# Antibody Fv designs against a DUF2783 domain-containing protein

The starting design is an antibody Fv that sits on a DUF2783 domain-containing protein, covering the end of one helix, the loop after it and part of a second helix. All structures and binding outcomes here come from computation, not measurement.

Target sequence: MPGITDPDELKFLESVFEEACRVSKVSRDSPEAENMALKLMLLHQSGVDDRGQLLEATIALADPDADQG

Starting design: VH: EVQLVQSGAEVKKPGSSVKVSCKASGYTFSSGYMSWVRQAPGQGLEWMGEINTNNGNTYYAQKFQGRVTITADESTSTAYMELSSLRSEDTAVYYCARDGDSGNPPIAYWGQGTLVTVSS VL: NFMLTQPHSVSESPGKTVTISCTRSSGNIRVYNVQWYQQRPGSAPTTVIYRSNKRPSGVPDRFSGSIDSSSNSASLTISGLKTEDEADYYCQSYDSSLSEYVFGGGTKLTVL

This is the structural model for those sequences.
Amino acid sequence: MPGITDPDELKFLESVFEEACRVSKVSRDSPEAENMALKLMLLHQSGVDDRGQLLEATIALADPDADQG
Amino acid sequence: EVQLVQSGAEVKKPGSSVKVSCKASGYTFSSGYMSWVRQAPGQGLEWMGEINTNNGNTYYAQKFQGRVTITADESTSTAYMELSSLRSEDTAVYYCARDGDSGNPPIAYWGQGTLVTVSS
Amino acid sequence: NFMLTQPHSVSESPGKTVTISCTRSSGNIRVYNVQWYQQRPGSAPTTVIYRSNKRPSGVPDRFSGSIDSSSNSASLTISGLKTEDEADYYCQSYDSSLSEYVFGGGTKLTVL
Repeated sequence: MPGITDPDELKFLESVFEEACRVSKVSRDSPEAENMALKLMLLHQSGVDDRGQLLEATIALADPDADQG
Repeated sequence: EVQLVQSGAEVKKPGSSVKVSCKASGYTFSSGYMSWVRQAPGQGLEWMGEINTNNGNTYYAQKFQGRVTITADESTSTAYMELSSLRSEDTAVYYCARDGDSGNPPIAYWGQGTLVTVSS
Repeated sequence: NFMLTQPHSVSESPGKTVTISCTRSSGNIRVYNVQWYQQRPGSAPTTVIYRSNKRPSGVPDRFSGSIDSSSNSASLTISGLKTEDEADYYCQSYDSSLSEYVFGGGTKLTVL
């Protein structure tokens, strides 16, 4: 079970999550925010470490209907 | 119903500061973001910054970093924008704006605007 | 320098269709939601499209929003134009490099 990592990694992921929620206008206590947090953690566990890539993927999951491509 | 009522028009001299208030009513104040947007006469809209009214975190446009301070007082359901070191190009209508419920729609409710005139 | 570029003005006759473009200078238009605002003279702006293609309650279905990835642009389309649609229109999106929101320069729509 990949799980919790060092405090600096948690701080990084929390920063990405906060920006994604802010940009998406999603409340942090909503079901959407819970899905975004889970997807962010799964992306990072799969080896995505770049902040920009993590942010963009997390935002795209928040509103897939806006993506027409 | 959500309503945003802003403080009245102001006339200021260059080099001074202005503090515009925005009183929210009709729903929970600490449930989202309050933005400040200005519009110079005959010009377009310009985002200045925002505050997360739930946790107090602020975010500012780079253009205004160091001159703008956005605050909120939950006990009075009032947000504030203070702009310092005023100059003539700061003459504009200043709007507060907030999201609808759960961020839908984004920036759904706007205040009536506050005209700030900077002249010598 | 991040920009959202809109035409300065567009005009069209009542009953016709107009499209207002909003071109993103950097970053992917698909990633960041685009909002569209209508502003009549002397009034605060109002939202006509949010999250790139959604209408708030009360906005007629003749207003629609779309994205074109190949040109990195968003569009506001207004069909069945009415004289009351005459206003300034602004797009808005996010600049991730500066972590700030940006409005387009605005488009004046004239209904002749």

Binder residues carry H: for the heavy chain or L: for the light chain, and target residues have no prefix. Numbering is sequential along each chain rather than following an antibody scheme.

The interface centers on the target's Arg22 and Lys25. H:Glu50 forms salt bridges with both, H:Asp99 pairs with Lys25, and H:Tyr33 and H:Tyr59 lie against Arg22. In CDR-L3, L:Tyr94 and L:Ser99 hydrogen-bond to Glu19 and Arg22. On the second helix, L:Val31 and L:Tyr32 cover Ile59.

Each design is built on and compared with the parent sequence, meaning the best design so far.

## 1. Swaps at H:Glu50 and H:Asp99

This design has aspartate in place of H:Glu50 in CDR-H2 and glutamate in place of H:Asp99 in CDR-H3. Both original acids pair with Lys25, and H:Glu50 also reaches Arg22.

Predicted binding is essentially unchanged, and the parent sequence stays. The shorter H:Asp50 keeps only Arg22, while H:Glu99 still holds Lys25. Both target charges retain a partner, which may explain the tolerance.

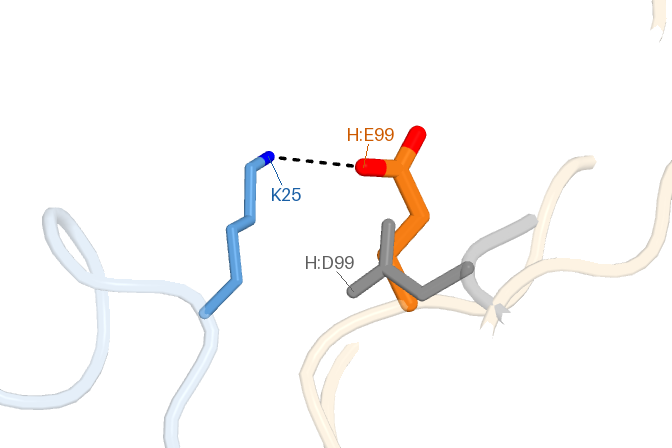
Glutamate (orange) in place of H:Asp99 (gray), with the target's Lys25 in blue. The close-ups each come from a single predicted structure, whose polar contacts are dashed; the text goes by what most predictions agree on, which may be fewer bonds.

## 2. Swaps at H:Gly103 and L:Val31

Aspartate goes in place of H:Gly103, which grazes Lys25 from CDR-H3, and tyrosine in place of L:Val31, which rests on Glu56 and Ile59 from CDR-L1.

Predicted affinity decreases. The binder shifts, H:Asp103 finds no lasting partner, and L:Tyr31 trades Ile59 for Ala60. The ring may be too bulky for the valine's site, though losing a flexible glycine could also matter.

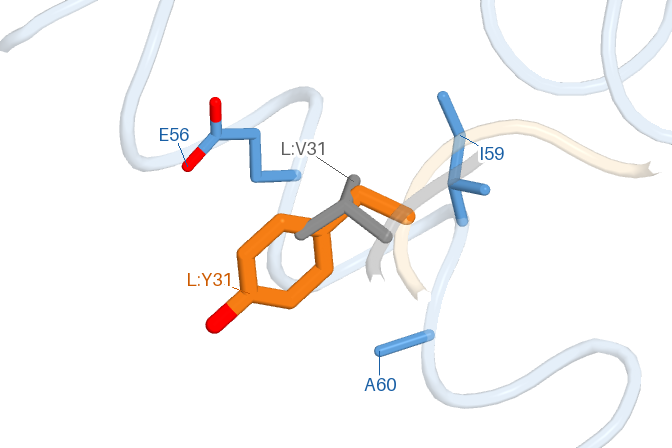
Tyrosine in place of L:Val31, with target residues Glu56, Ile59 and Ala60.

## 3. Swaps at H:Asn52 and L:Asn33

The swaps are aspartate in place of H:Asn52 in CDR-H2 and glycine in place of L:Asn33 in CDR-L1. Neither asparagine touches the target consistently.

Predicted binding is improved, and this design becomes the parent sequence. The new residues make no steady contact either, although H:Tyr33 now lies against Lys25 and H:Pro106 loosens from it. The contacts do not explain the gain or show which swap supplies it.

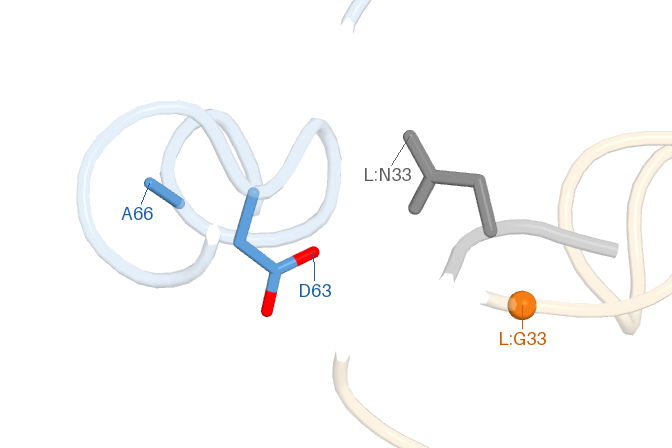
Glycine in place of L:Asn33, with target residues Asp63 and Ala66.

## 4. Swaps at H:Gly32 and H:Ile107

Here serine stands in place of H:Gly32 in CDR-H1 and leucine in place of H:Ile107 in CDR-H3. Both original residues lack a regular target partner.

The calculation disfavors the pair. Neither new residue engages the target. Elsewhere H:Asp52 gains a salt bridge to Arg28, but H:Tyr33 leaves Lys25 and L:Ser99 loses its hydrogen bond to Glu19. The effect is probably indirect, through loop shape.

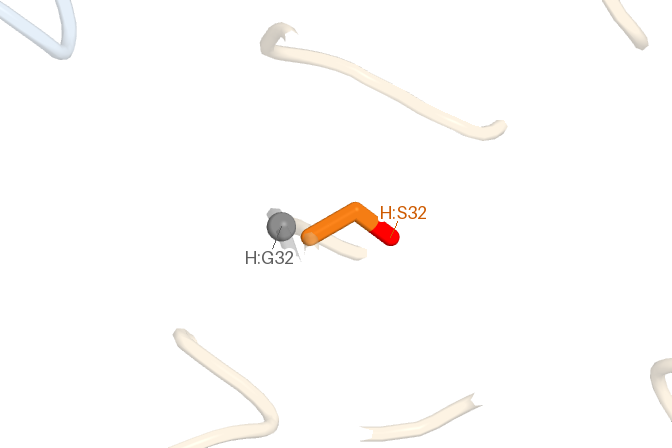
Serine in place of H:Gly32, with the parent binder overlaid on the new pose and no target residue near enough to draw.

## 5. Swaps at H:Tyr33 and L:Tyr32

This design puts serine in place of H:Tyr33 and isoleucine in place of L:Tyr32. The heavy-chain ring lies against Arg22 and Lys25, while the light-chain ring contacts Ile59 and hydrogen-bonds to Glu56.

Predicted binding is sharply reduced, and the binder can no longer be placed reliably. Removing broad aromatic surfaces from both chains plausibly leaves too little to seat it, but the share of each swap is unknown.

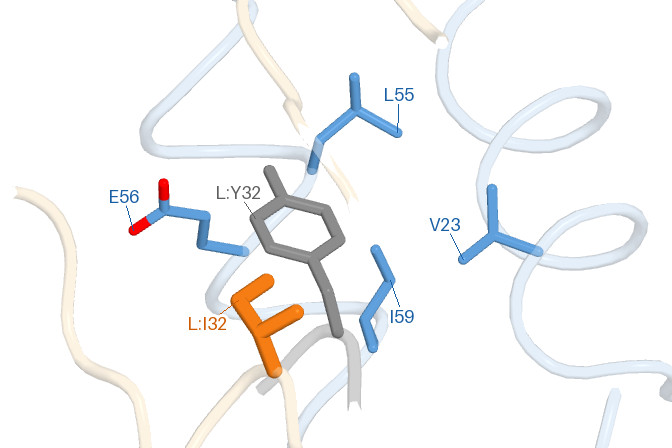
Isoleucine in place of L:Tyr32, with target residues Val23, Leu55, Glu56 and Ile59.

## 6. Swaps at L:Val31 and L:Tyr32

CDR-L1 receives leucine in place of L:Val31 and arginine in place of L:Tyr32. Both old side chains sit on Glu56 and Ile59.

The swaps are predicted to destabilize the complex. L:Leu31 keeps the valine's partners, and L:Arg32 reaches Asp63 with a salt bridge and the Val23 backbone with a hydrogen bond. However, the binder moves, and L:Tyr94 loses its packing against Glu19 and its hydrogen bond to Arg22. The new contacts seem to come at the expense of CDR-L3.

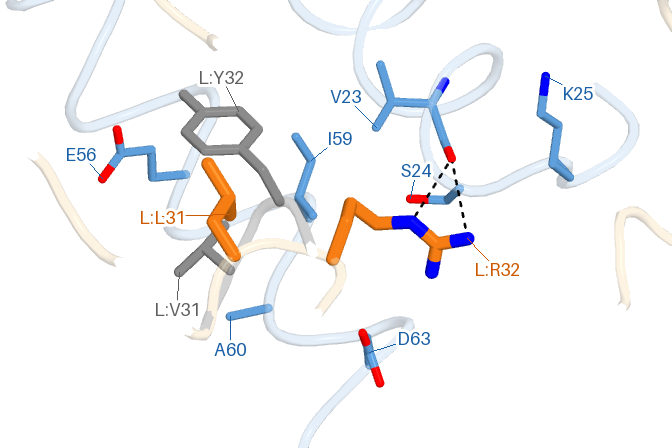
Arginine in place of L:Tyr32 and leucine in place of L:Val31, with target residues including Val23, Glu56, Ile59 and Asp63.

## 7. Swaps at H:Gly32 and H:Pro106

Serine in place of H:Gly32 returns, now with alanine in place of H:Pro106 in CDR-H3. The glycine has no steady partner, and the proline only brushes Lys25.

Predicted affinity increases, and both swaps enter the parent sequence. Neither new residue holds the target, yet the binder settles differently. H:Tyr33 moves from Arg22 to Val26, hydrogen-bonding to its backbone, and H:Glu50 regains its salt bridge to Lys25. L:Val31 releases Ile59, and L:Tyr32 loses its hydrogen bond to Glu56. Removing a rigid proline may let CDR-H3 relax. The contrast with design 4 fits that reading, although alanine is never tested alone.

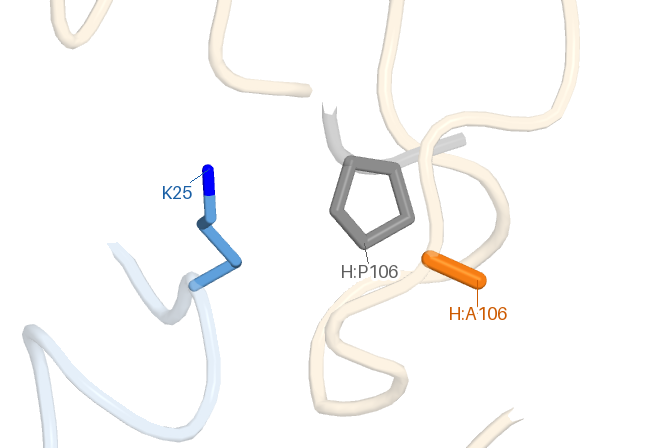
Alanine in place of H:Pro106, with target residue Lys25.

## 8. Swaps at H:Asn104 and L:Tyr50

Lysine goes in place of both H:Asn104, which rests against Pro64 from CDR-H3, and the framework residue L:Tyr50, which skims Asp65.

The design is strongly disfavored by the calculation. Neither lysine finds a lasting partner, despite the acidic residues flanking Pro64. Losing the asparagine's fit against that proline is a possible cause, as is disturbing the framework.

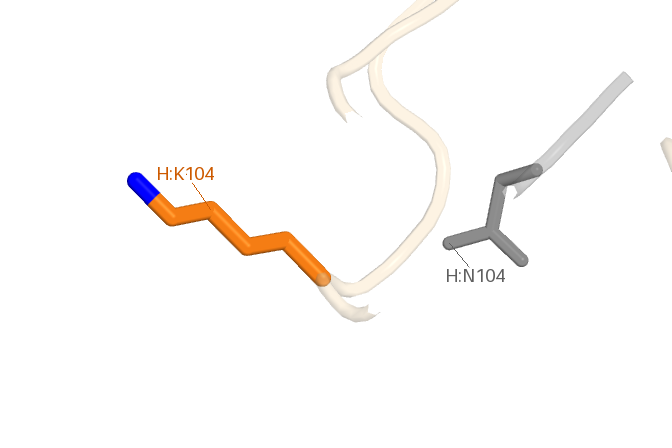
Lysine in place of H:Asn104, with the parent binder overlaid on the new pose and no target residue within drawing range.

## 9. Swaps at H:Asn104 and H:Ala106

CDR-H3 takes proline in place of H:Asn104, the partner of Pro64, and threonine in place of H:Ala106, which has no consistent contact.

Predicted affinity decreases steeply. Neither replacement engages the target, and in the altered pose H:Tyr33 slips from Lys25 and Val26 back to Arg22. Proline and the branched threonine both restrict the backbone, so either could reshape the loop.

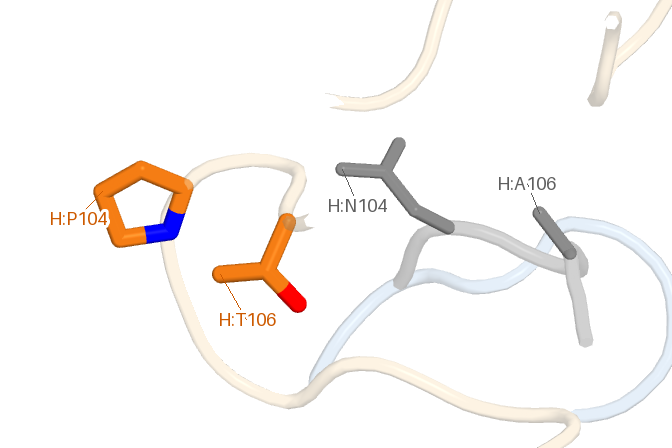
Proline in place of H:Asn104 and threonine in place of H:Ala106, with the parent binder overlaid on the new pose and no target residue close enough to show.

## 10. Swaps at H:Asn55 and H:Asn104

This design carries histidine in place of H:Asn55, which hydrogen-bonds to Asp29 from CDR-H2, and leucine in place of H:Asn104, beside Pro64.

Predicted binding is greatly reduced. The binder shifts, H:His55 lies against Arg28 instead of Asp29, and H:Leu104 fails to hold Pro64. H:Tyr33 again returns to Arg22. Compact polar side chains may fit these sites better than larger or greasier ones.

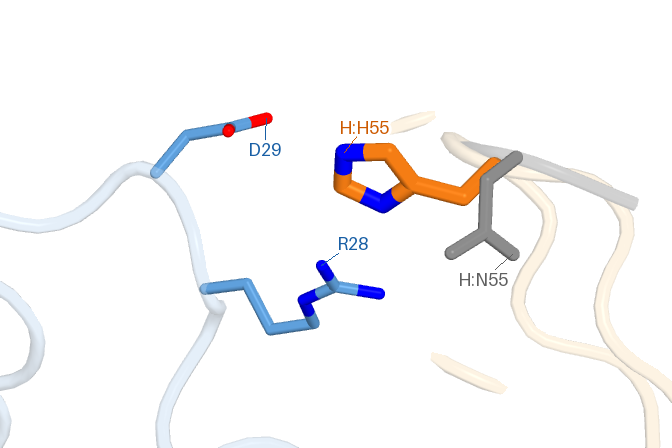
Histidine in place of H:Asn55, with target residues Arg28 and Asp29 and the parent binder overlaid on the new pose.

## 11. Swaps at H:Asn104 and L:Tyr94

Tyrosine appears in place of H:Asn104 and arginine in place of L:Tyr94. The former position touches Pro64, and the latter spans Glu19, Arg22 and Val23.

The pair is predicted to destabilize the complex severely, and no trustworthy arrangement emerges. An arginine facing Arg22 could bring charge repulsion while removing aromatic packing, but there are no reliable contacts to confirm this or clear the other swap.

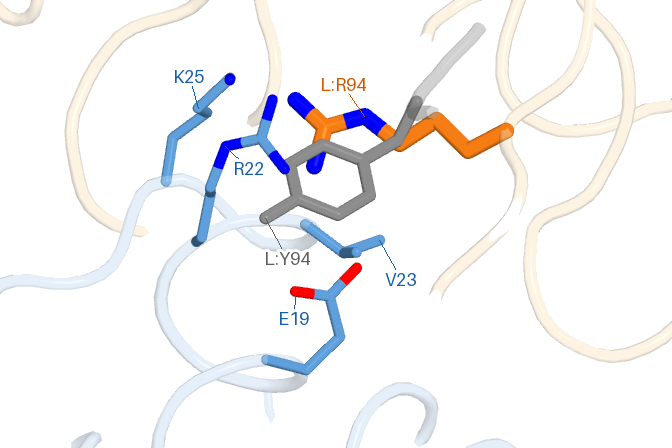
Arginine in place of L:Tyr94, with target residues Glu19, Arg22, Val23 and Lys25.

## 12. Swaps at H:Asp52 and H:Asn104

Asparagine is restored in place of H:Asp52, which in the parent sequence now hydrogen-bonds to Ser27, and aspartate goes in place of H:Asn104, next to Pro64.

Predicted binding is reduced. As the binder moves, H:Asn52 merely grazes Glu18, H:Asp104 has no steady partner, and H:Tyr33 leaves Lys25 and Val26. Both swaps preserve size, so charge is the likely factor. Aspartate may accept the Ser27 hydrogen bond better at H:52, yet be repelled by Asp63 and Asp65 at H:104.

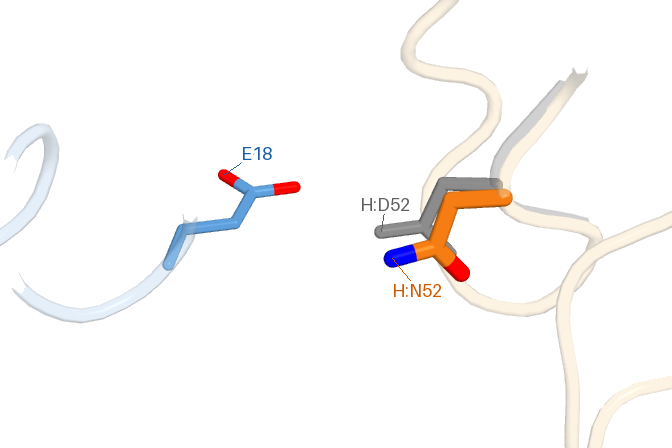
Asparagine in place of H:Asp52, with target residue Glu18 and the parent binder overlaid on the new pose.

## 13. Swaps at H:Asn104 and L:Tyr32

Leucine in place of H:Asn104 is paired with phenylalanine in place of L:Tyr32. The asparagine meets Pro64, and the tyrosine now lies on Val23 and Leu55.

The calculation heavily disfavors this combination. H:Leu104 again misses Pro64, L:Phe32 moves to Glu56 and Ile59, and H:Tyr33 falls back to Arg22. The leucine shared with design 10 is a suspect, though the missing hydroxyl may contribute.

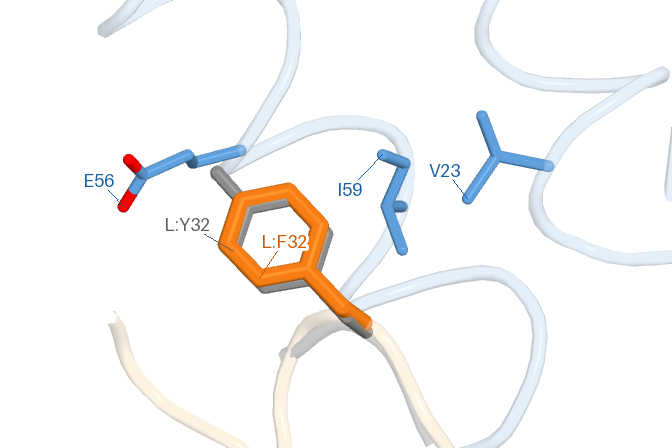
Phenylalanine in place of L:Tyr32, with target residues Val23, Glu56 and Ile59 and the parent binder overlaid on the new pose.

## 14. Swaps at H:Asn55 and L:Val31

The design has tryptophan in place of H:Asn55, the partner of Asp29, and isoleucine in place of L:Val31, which contacts Leu55 and Glu56.

There is a large decrease in predicted affinity. H:Trp55 rests on Arg28, and L:Ile31 on Glu56 and Ile59. The changed pose pulls H:Tyr33 off Lys25 and Val26 and brings H:Asp52 near the like-charged Glu18. As with histidine, a ring at H:55 gives up the Asp29 hydrogen bond, which may help fix the binder's position.

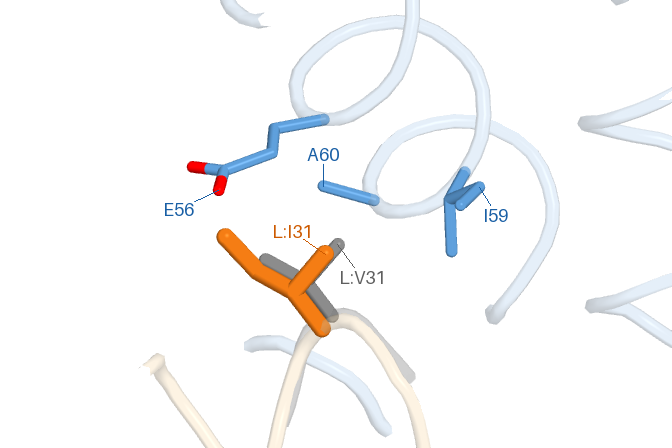
Isoleucine in place of L:Val31, with target residues Glu56, Ile59 and Ala60 and the parent binder overlaid on the new pose.

## 15. Swaps at H:Ser102 and L:Ser96

Phenylalanine goes in place of H:Ser102 in CDR-H3, which lightly touches Lys25, Val26, Glu32, Ala62 and Pro64. Threonine goes in place of L:Ser96 in CDR-L3, which hydrogen-bonds to Glu19.

Predicted binding is reduced by a wide margin. H:Phe102 lies against Val26, but the binder shifts, H:Asp52 and H:Asn54 lose contacts with Ser27, and L:Thr96 no longer bonds to Glu19. The ring may wedge the binder off the target loop, and the lost light-chain bond could add to the cost.

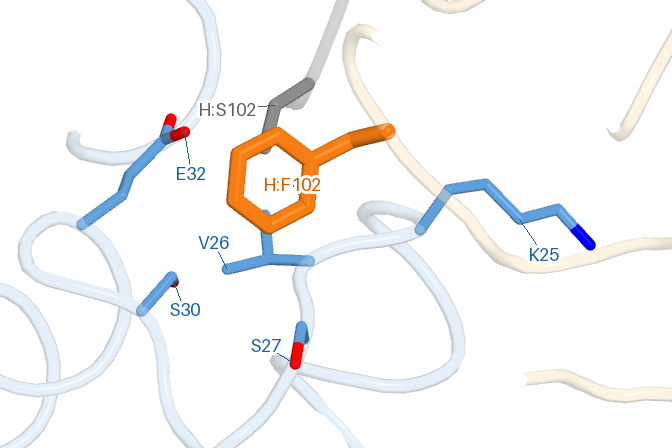
Phenylalanine in place of H:Ser102, with target residues Lys25, Val26, Ser27, Ser30 and Glu32.

## The final design

Design 7 is the best overall, with predicted binding greatly improved over the start and a confidently modelled interface. It carries serine in place of H:Gly32, aspartate in place of H:Asn52, alanine in place of H:Pro106 and glycine in place of L:Asn33. Of these, only H:Asp52 steadily contacts the target, so much of the gain probably comes from repositioning existing side chains.

Final sequence: VH: EVQLVQSGAEVKKPGSSVKVSCKASGYTFSSSYMSWVRQAPGQGLEWMGEIDTNNGNTYYAQKFQGRVTITADESTSTAYMELSSLRSEDTAVYYCARDGDSGNPAIAYWGQGTLVTVSS VL: NFMLTQPHSVSESPGKTVTISCTRSSGNIRVYGVQWYQQRPGSAPTTVIYRSNKRPSGVPDRFSGSIDSSSNSASLTISGLKTEDEADYYCQSYDSSLSEYVFGGGTKLTVL

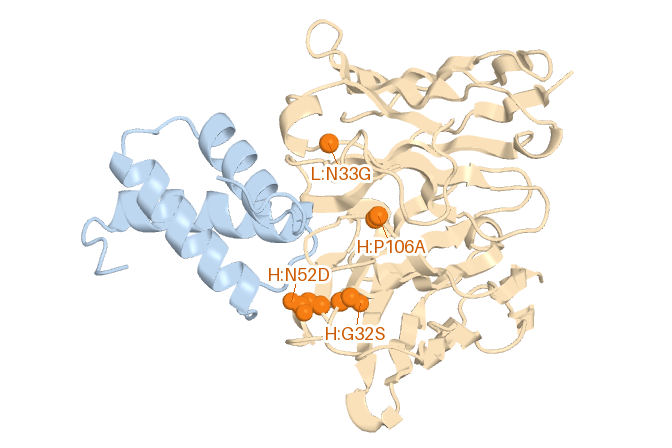
The final complex, with the target pale blue, the binder pale orange and side chains that differ from the start as orange spheres.

## What this target wants from a binder

The predictions favor acids surrounded by aromatic rings at the center. H:Glu50 and H:Asp99 meet the charges of Arg22 and Lys25, with some tolerance for length in the starting pose. H:Tyr33, H:Tyr59, L:Tyr32, L:Tyr94 and L:Tyr101 cover the stretch from Glu19 to Val26.

Around this center, they favor small polar residues: H:Asp52 and H:Asn54 at Ser27, H:Asn55 at Asp29, H:Asn104 at Pro64 and L:Ser96 at Glu19. The compact L:Val31 fits against Leu55, while the basic L:Arg30, L:Arg51 and L:Lys54 complement Glu56, Asp63 and Asp65.

Because the swaps come in pairs, warnings about single positions remain inferences. The calculation disfavors every design that replaces H:Asn104, removes an interface tyrosine, or adds bulk at H:55, H:102 or L:31. A salt bridge to Arg28 is a poor goal, since it is gained only in disfavored designs. The predictions instead favor keeping H:Tyr33 on Lys25 and Val26, with CDR-H2 against Ser27 and Asp29.